# Side-chain requirements of a minibinder against a sigma-24 subunit

Covering a protein surface on which nonpolar side chains lie among lysines and arginines poses a chemical problem: water must be displaced from the former without stranding the charges of the latter. Such a site occurs on the RNA polymerase sigma-24 subunit (ECF subfamily) of *Syntrophomonas wolfei*, here the target of a 63-residue minibinder. All structures are models, and all effects on binding are estimates that no experiment has checked.

Target sequence: MKSSSLKNENQLLLQATIDPEAFAKIYDYYFTRVYNYVRSRVNRSSMADDLTSQIFERVLFKLDKFHPERGSFRTWLFTIAHNIITDYLRNQEKQHIVSLDMVRELACARNGPEEVYILQESQQDLQAALELLNNRERNLIGLKFWAGLNNRQIAQMTGLSESNVGVILYRSIRRLQLALKKEEACENE

Starting binder: MKSKEEKKEILKEFFKEFPDAKEDFENIYDLILEDLEDVEDLKDFLSFYKKFYEIVKELEEKQ

The two are predicted to dock like this:
């Protein structure tokens, strides 16, 4: 119920290796979930745009290696996304000497107000609250809620036990609850 | 005490409304009941969990 499949998805996937219109339908269906998952793991929209593009480029390049008997396309897609983001974050850690000025410059480059949808205040509060979580917690939240994976699928992807996935998700949601409850109390005064 | 039985009933009713949430919490049921000691704490958490799914759905619709 959290996620639905694209109609005729397996047939479209077969066609998408050679037919750009078939791939475009897959892209259009999954774009929002992939983008929101990337945003849950990185806090800059310009970086989220770049990573989302890299993910779909990799998906197109590797699509002939997808085997539906090994698992769902959604799981395969978000495994690629998980790996690309993980590699990005590792490279960013290697570049930890990169100045705050470079980081601020990228944020300013995103600062076209008409290029950004006006997010509701609760959605902006959620994005800010996600910064309270560590990378593992944000990854699990993103995989659960935007990728639509169940705890077993997340456990298989991350190497955690199903129980650990459940505990981490529960505690992360509790932390978000407390952070967002504080914000609501301030607004109602 | 009746509090634990009341919490169990609240969870059962919530899982009827949100079957997918049962799979999310199934392996940690005892932890949730112990961590959320008050019936009100449990109700607040479940209300937030439902709202959290609504926020996620809104983000999908606006893209």
């Amino acid at each position: 119920m959290k996620s639905s499949s694209l109609k005729n998805e397996n047939q479209l996937l077969l066609q998408a290796t050679i037919d750009p219109e078939a791939f475009a339908k897959i892209y259009d269906y999954y774009f929002t979930r992939v983008y929101n998952y990337v945003r849950s793991r990185v806090n800059r929209s310009s970086m989220a745009d770049d990573l989302t593009s890299q993910i779909f480029e990799r998906v197109l390049f590797k699509l002939d290696k997808f085997h539906p008997e090994r698992g769902s396309f959604r799981t395969w897609l978000f495994t690629i996304a998980h790996n690309i983001i993980t590699d990005y974050l590792r490279n960013q850690e290697k570049q930890h000497i990169v100045s705050l000025d470079m980081v601020r410059e990228l944020a300013c480059a995103r600062n076209g107000p008409e290029e950004v949808y006006i997010l509701q205040e609760s959605q902006q509060d959620l994005q800010a609250a996600l910064e309270l979580l560590n990378n593992r917690e944000r990854n699990l939240i993103g995989l659960k809620f935007w990728a639509g994976l169940n705890n077993r699928q997340i456990a298989q992807m991350t190497g955690l036990s199903e129980s650990n996935v459940g505990v981490i998700l529960y505690r992360s949601i509790r932390r978000l609850q407390l952070a967002l409850k504080k914000e609501e109390a301030c607004e109602n005064e | 005490m009746k509090s634990k039985e009341e919490k169990k009933e609240i969870l059962k009713e919530f899982f009827k409304e949100f079957p997918d949430a049962k799979e999310d919490f199934e392996n940690i049921y005892d932890l949730i009941l112990e961590d959320l000691e008050d019936v009100e704490d449990l109700k607040d958490f479940l209300s937030f969990y439902k709202k959290f799914y609504e926020i996620v759905k809104e983000l999908e619709e606006k893209q």

Initially, binder helix 2 meets target Lys144 and Asn151, and helix 3 lies against target Val167, Tyr170 and Arg174. Helix 4 runs from a patch around target Ile173 to target Phe145 and Trp146. Each candidate mutates the running best, at first the starting binder, and is compared with it.

## Helix 4 and the charged rim

Phe48→Trp/Lys62→Arg is predicted to impair binding. Tryptophan touches the same target residues as phenylalanine (Ile173, Leu176, Gln177 and Leu180), but binder Asp44 loses its backbone hydrogen bond to target Gln177, possibly displaced by the larger ring. Binder position 62 remains peripheral.

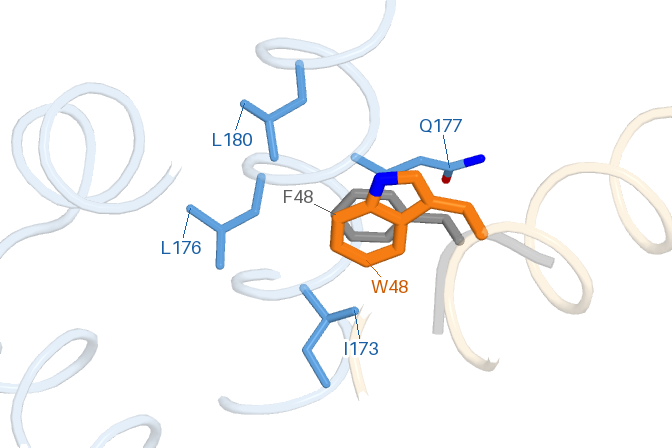
Phe48→Trp beside target Ile173, Leu176, Gln177 and Leu180, with the old side chain gray, the new one orange and target residues blue. Each close-up shows one of several predicted models, with close polar atoms joined by dashes; the text follows the consensus of the predictions, so the two can differ.

Asp44→Glu/Glu58→Lys leaves the modelled interaction essentially unchanged. The longer acid preserves the bond to target Gln177 and the salt bridge to target Lys181, while binder position 58 gives up only marginal contact. Like every neutral candidate, this one is not retained.

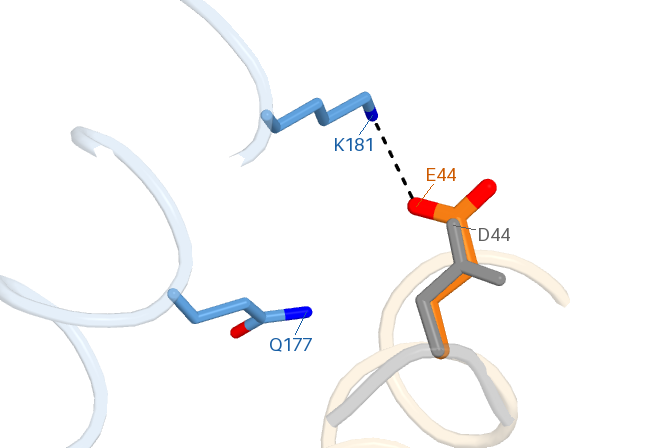
Asp44→Glu with target Gln177 and Lys181.

Asn27→Glu/Asp35→Glu is predicted to be tolerated. Binder Glu35 still hydrogen-bonds to target Tyr170, and its salt bridge moves from target Arg174 to Arg171. Binder Glu27 approaches the like charge of target Glu162 without evident net cost.

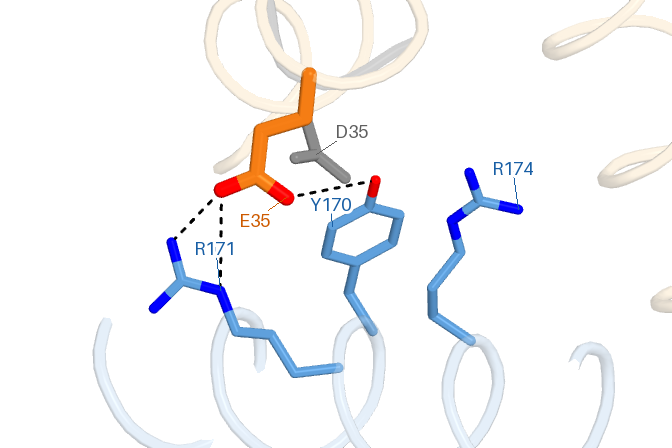
Asp35→Glu with target Tyr170, Arg171 and Arg174.

Ile28→Val/Glu60→Asn gives a predicted gain and becomes the running best. The smaller Val28 stays against target Gly166 and Val167 but leaves Tyr170, which binder Leu31 now reaches. Binder Asn60 trades a salt bridge with target Arg33 for a hydrogen bond to target Asn36, which also gains a backbone hydrogen bond with binder Leu59. Either rearrangement could outweigh the contacts lost between binder Asp20 and the target's N-terminus.

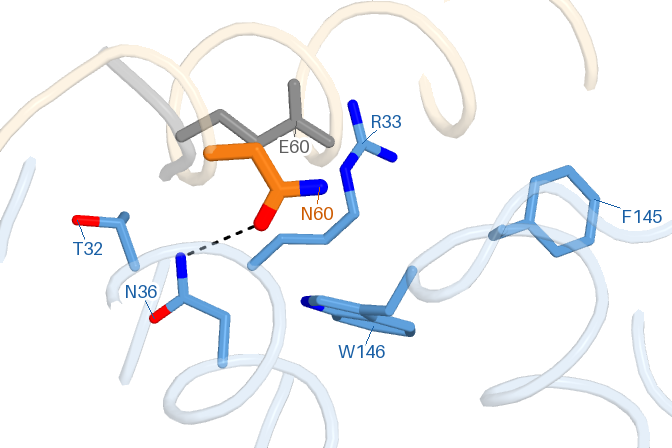
Glu60→Asn near target Arg33, Asn36 and Trp146.

## The surfaces around target Tyr170 and Ile173

With Leu31→Ile/Asp35→Gly, the modelled interaction gets weaker. Binder Ile31 loses contact with target Val167, and glycine removes the hydrogen bond to target Tyr170 and the salt bridge to Arg174. Its flexibility may also loosen helix 3.

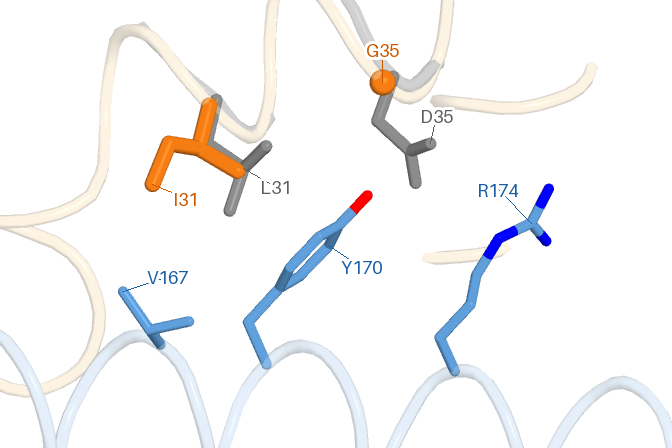
Leu31→Ile/Asp35→Gly with target Val167, Tyr170 and Arg174.

The calculation disfavors Phe48→His/Gln63→Ser. Histidine hydrogen-bonds to the target backbone at Ile173 and Gln177 but gives up packing against Ile173 and Leu180, suggesting that polar bonds are a poor substitute for nonpolar coverage here. Binder Ser63 settles against target Thr32.

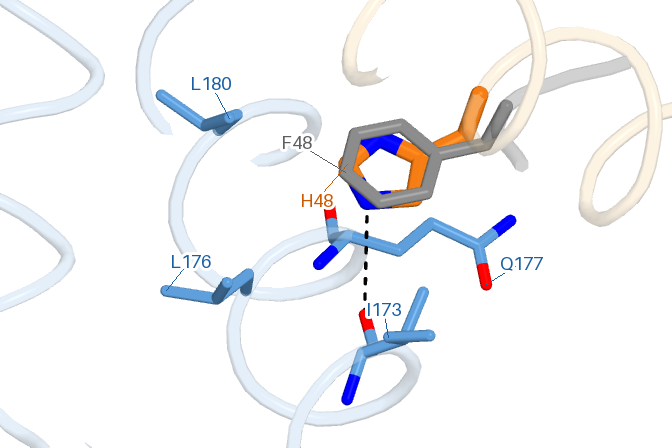
Phe48→His among target Ile173, Leu176, Gln177 and Leu180.

Asp35→Asn/Tyr49→Met produces no clear predicted change. Binder Asn35 still rests on target Tyr170, without the hydrogen bond or the Arg174 salt bridge, and binder Met49 largely withdraws from target Phe145 and Ile173. New contacts from binder Phe25 to target Leu169 and Tyr170 may compensate.

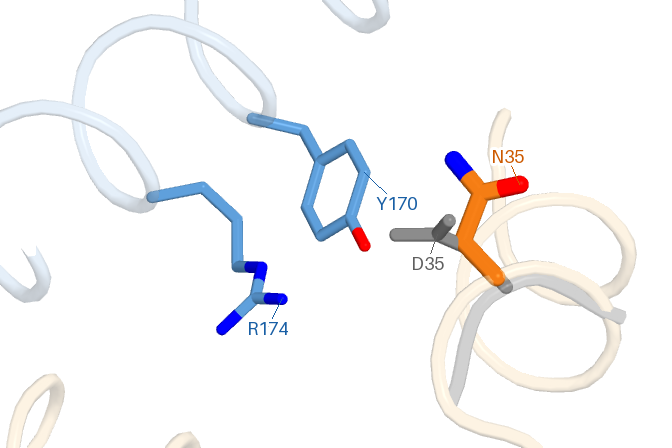
Asp35→Asn beside target Tyr170 and Arg174.

Asp35→Trp/Phe45→Gln brings a large predicted loss. Tryptophan finds no stable partner, and glutamine, although bonded to the backbone of target Tyr170, no longer covers target Ile173 or Gln177. Binder Leu31 and Leu36 also lose their packing, which suggests that helix 3 is poorly seated.

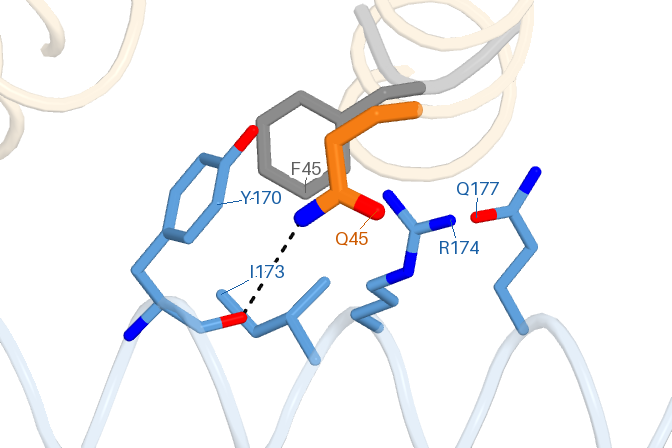
Phe45→Gln with target Tyr170, Ile173, Arg174 and Gln177.

Asp24→Glu/Phe48→Gln is predicted to be severely damaging. Binder Glu24 keeps its charge yet loses the salt bridge to target Lys144, while binder Gln48 leaves target Ile173 and Leu176. Uncovering that hydrophobic pair is a plausible cause, though the two effects cannot be separated.

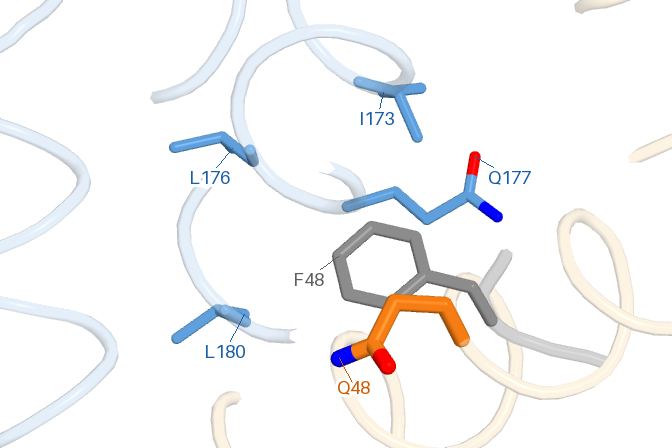
Phe48→Gln with target Ile173, Leu176, Gln177 and Leu180.

Ile32→Glu/Asp35→Ser makes the modelled interaction much weaker. Binder Glu32 contacts target Val167 instead of Tyr170, serine only grazes that tyrosine, and binder Leu31 loses both partners. Introducing a carboxylate into this nonpolar cluster probably disrupts it.

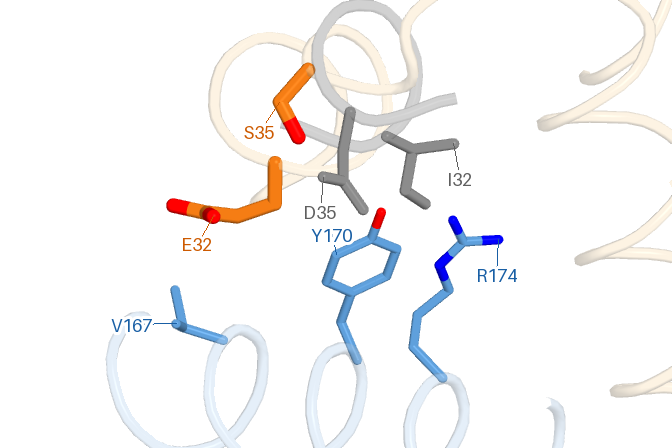
Ile32→Glu/Asp35→Ser near target Val167, Tyr170 and Arg174.

Ile32→Met/Val56→Leu is neutral in the calculation. Methionine maintains contact with target Tyr170, consistent with a need for nonpolar character more than one exact shape. Binder Leu56 adds target Leu126 to its partners, while binder Phe52 loses target Trp146.

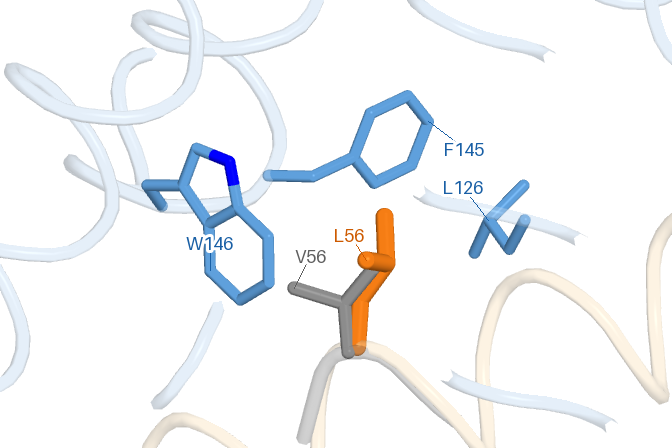
Val56→Leu with target Leu126, Phe145 and Trp146.

Glu23→Asp/Phe48→Leu is predicted to be tolerated. Leucine reaches all four target partners of phenylalanine, so aromaticity appears dispensable, although new salt bridges from binder Asp41 to target Arg174 and Lys181 could mask a cost. Binder position 23 loses only glancing contacts.

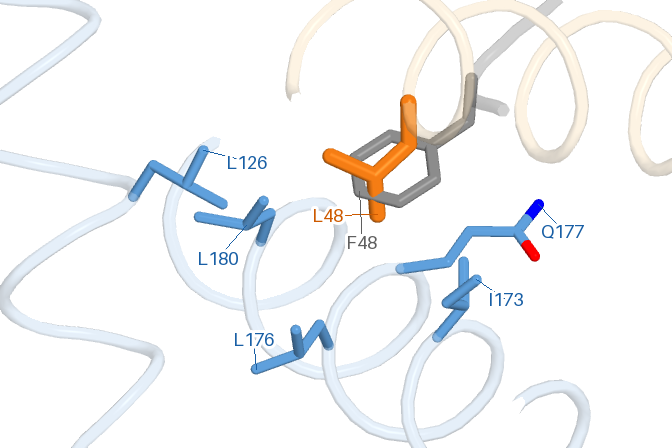
Phe48→Leu among target Ile173, Leu176, Gln177 and Leu180.

Phe48→Ser/Asn60→Trp is strongly disfavored by the calculation. Of those four target partners, the small, polar serine retains only Gln177. Tryptophan lies against target Met1, Arg33 and Trp146 but forfeits the hydrogen bond to Asn36. The binder also shifts on the target, and either mutation could be responsible.

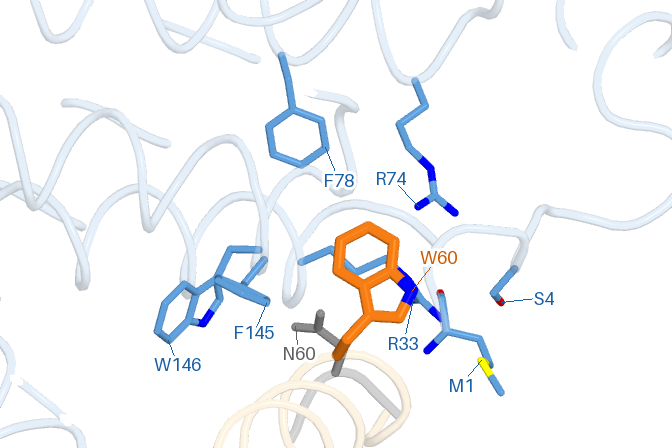
Asn60→Trp near target Met1, Arg33 and Trp146.

## The region of target Lys144, Phe145 and Trp146

Leu36→Asp/Tyr53→His has little effect on predicted binding. Histidine takes over the contact of tyrosine with target Phe145. Target Arg174 loses both its packing with binder position 36 and its salt bridge with binder Asp35, again suggesting that this bridge is not essential.

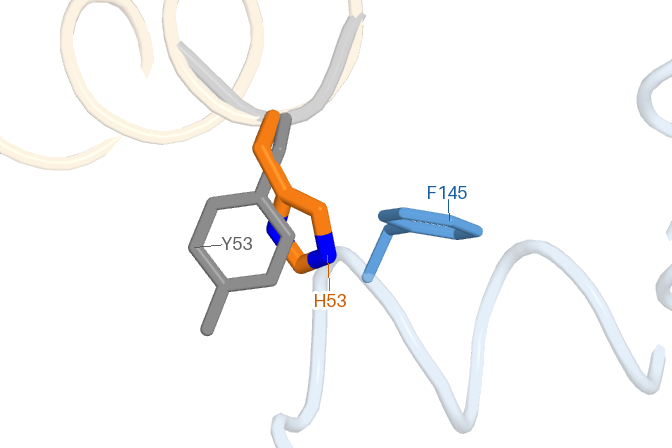
Tyr53→His beside target Phe145.

Asp24→Thr/Val56→Ala is predicted to improve binding, and both mutations join the running best. Threonine replaces the salt bridge to target Lys144 with a hydrogen bond and adds packing against target Leu169, plausibly through its methyl group. Binder Glu23 takes over the bridge and engages target Asn150 and Asn151. Binder Ala56 keeps target Trp146 but releases Phe145. The contacts point toward helix 2 as the source of the gain, but neither mutation is examined alone.

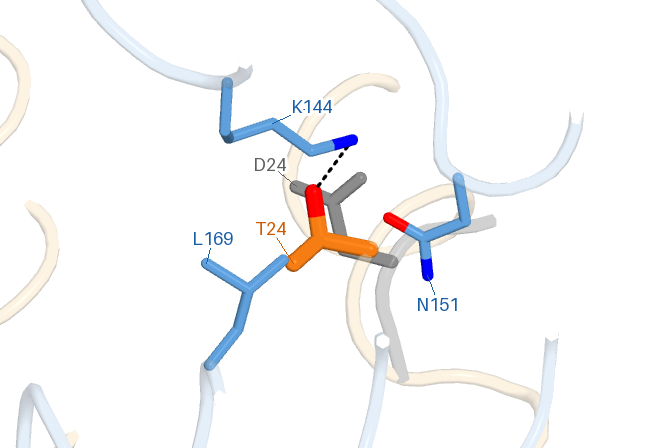
Asp24→Thr with target Lys144, Asn151 and Leu169.

Thr24→Asn/Asn60→Gln results in a predicted loss. Binder Asn24 preserves the hydrogen bonds to target Lys144 and Asn151 but not the packing against Leu169. The longer Gln60 bonds to the target backbone at Phe145 instead of Trp146 and loses target Arg33 and Asn36. Side-chain shape may therefore matter even where polarity is conserved.

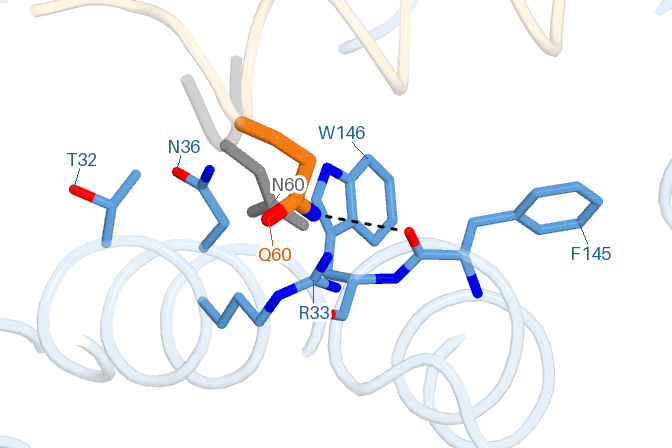
Asn60→Gln near target Arg33, Asn36, Phe145 and Trp146.

## The interface as a whole

The best design carries Asp24→Thr/Ile28→Val/Val56→Ala/Glu60→Asn. It shows a large predicted gain over the starting binder, and its interface is modelled with confidence.

Final binder: MKSKEEKKEILKEFFKEFPDAKETFENVYDLILEDLEDVEDLKDFLSFYKKFYEIAKELNEKQ

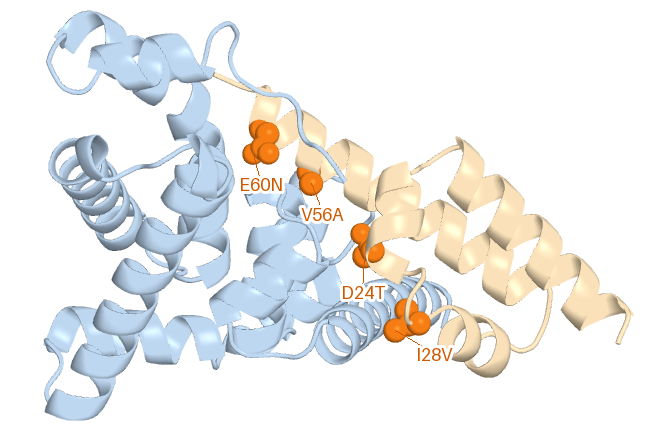
The final complex, with the target pale blue, the binder pale orange and side chains that differ from the start as orange spheres.

Because the mutations come in pairs, preferences at single positions are inferences. The predictions favor a hydrophobic core in which binder Phe45, Phe48 and Phe52 cover the target from Tyr170 and Ile173 to Leu176 and Phe145, while binder Val28, Leu31 and Ile32 enclose target Val167 and Tyr170. Binder position 48 suits phenylalanine or leucine, and position 32 isoleucine or methionine.

At the binder's edges, the predictions favor short polar residues: Thr24, supported by Glu23, at target Lys144, and Asn60 at target Asn36. Alanine suffices at binder position 56, and position 35 accepts aspartate, glutamate or asparagine, so individual salt bridges appear more replaceable than core packing. The calculation argues against polar residues at binder positions 32, 45 and 48, tryptophan at 48, glycine, serine or tryptophan at 35, and exchanging Asn60 for glutamine or tryptophan.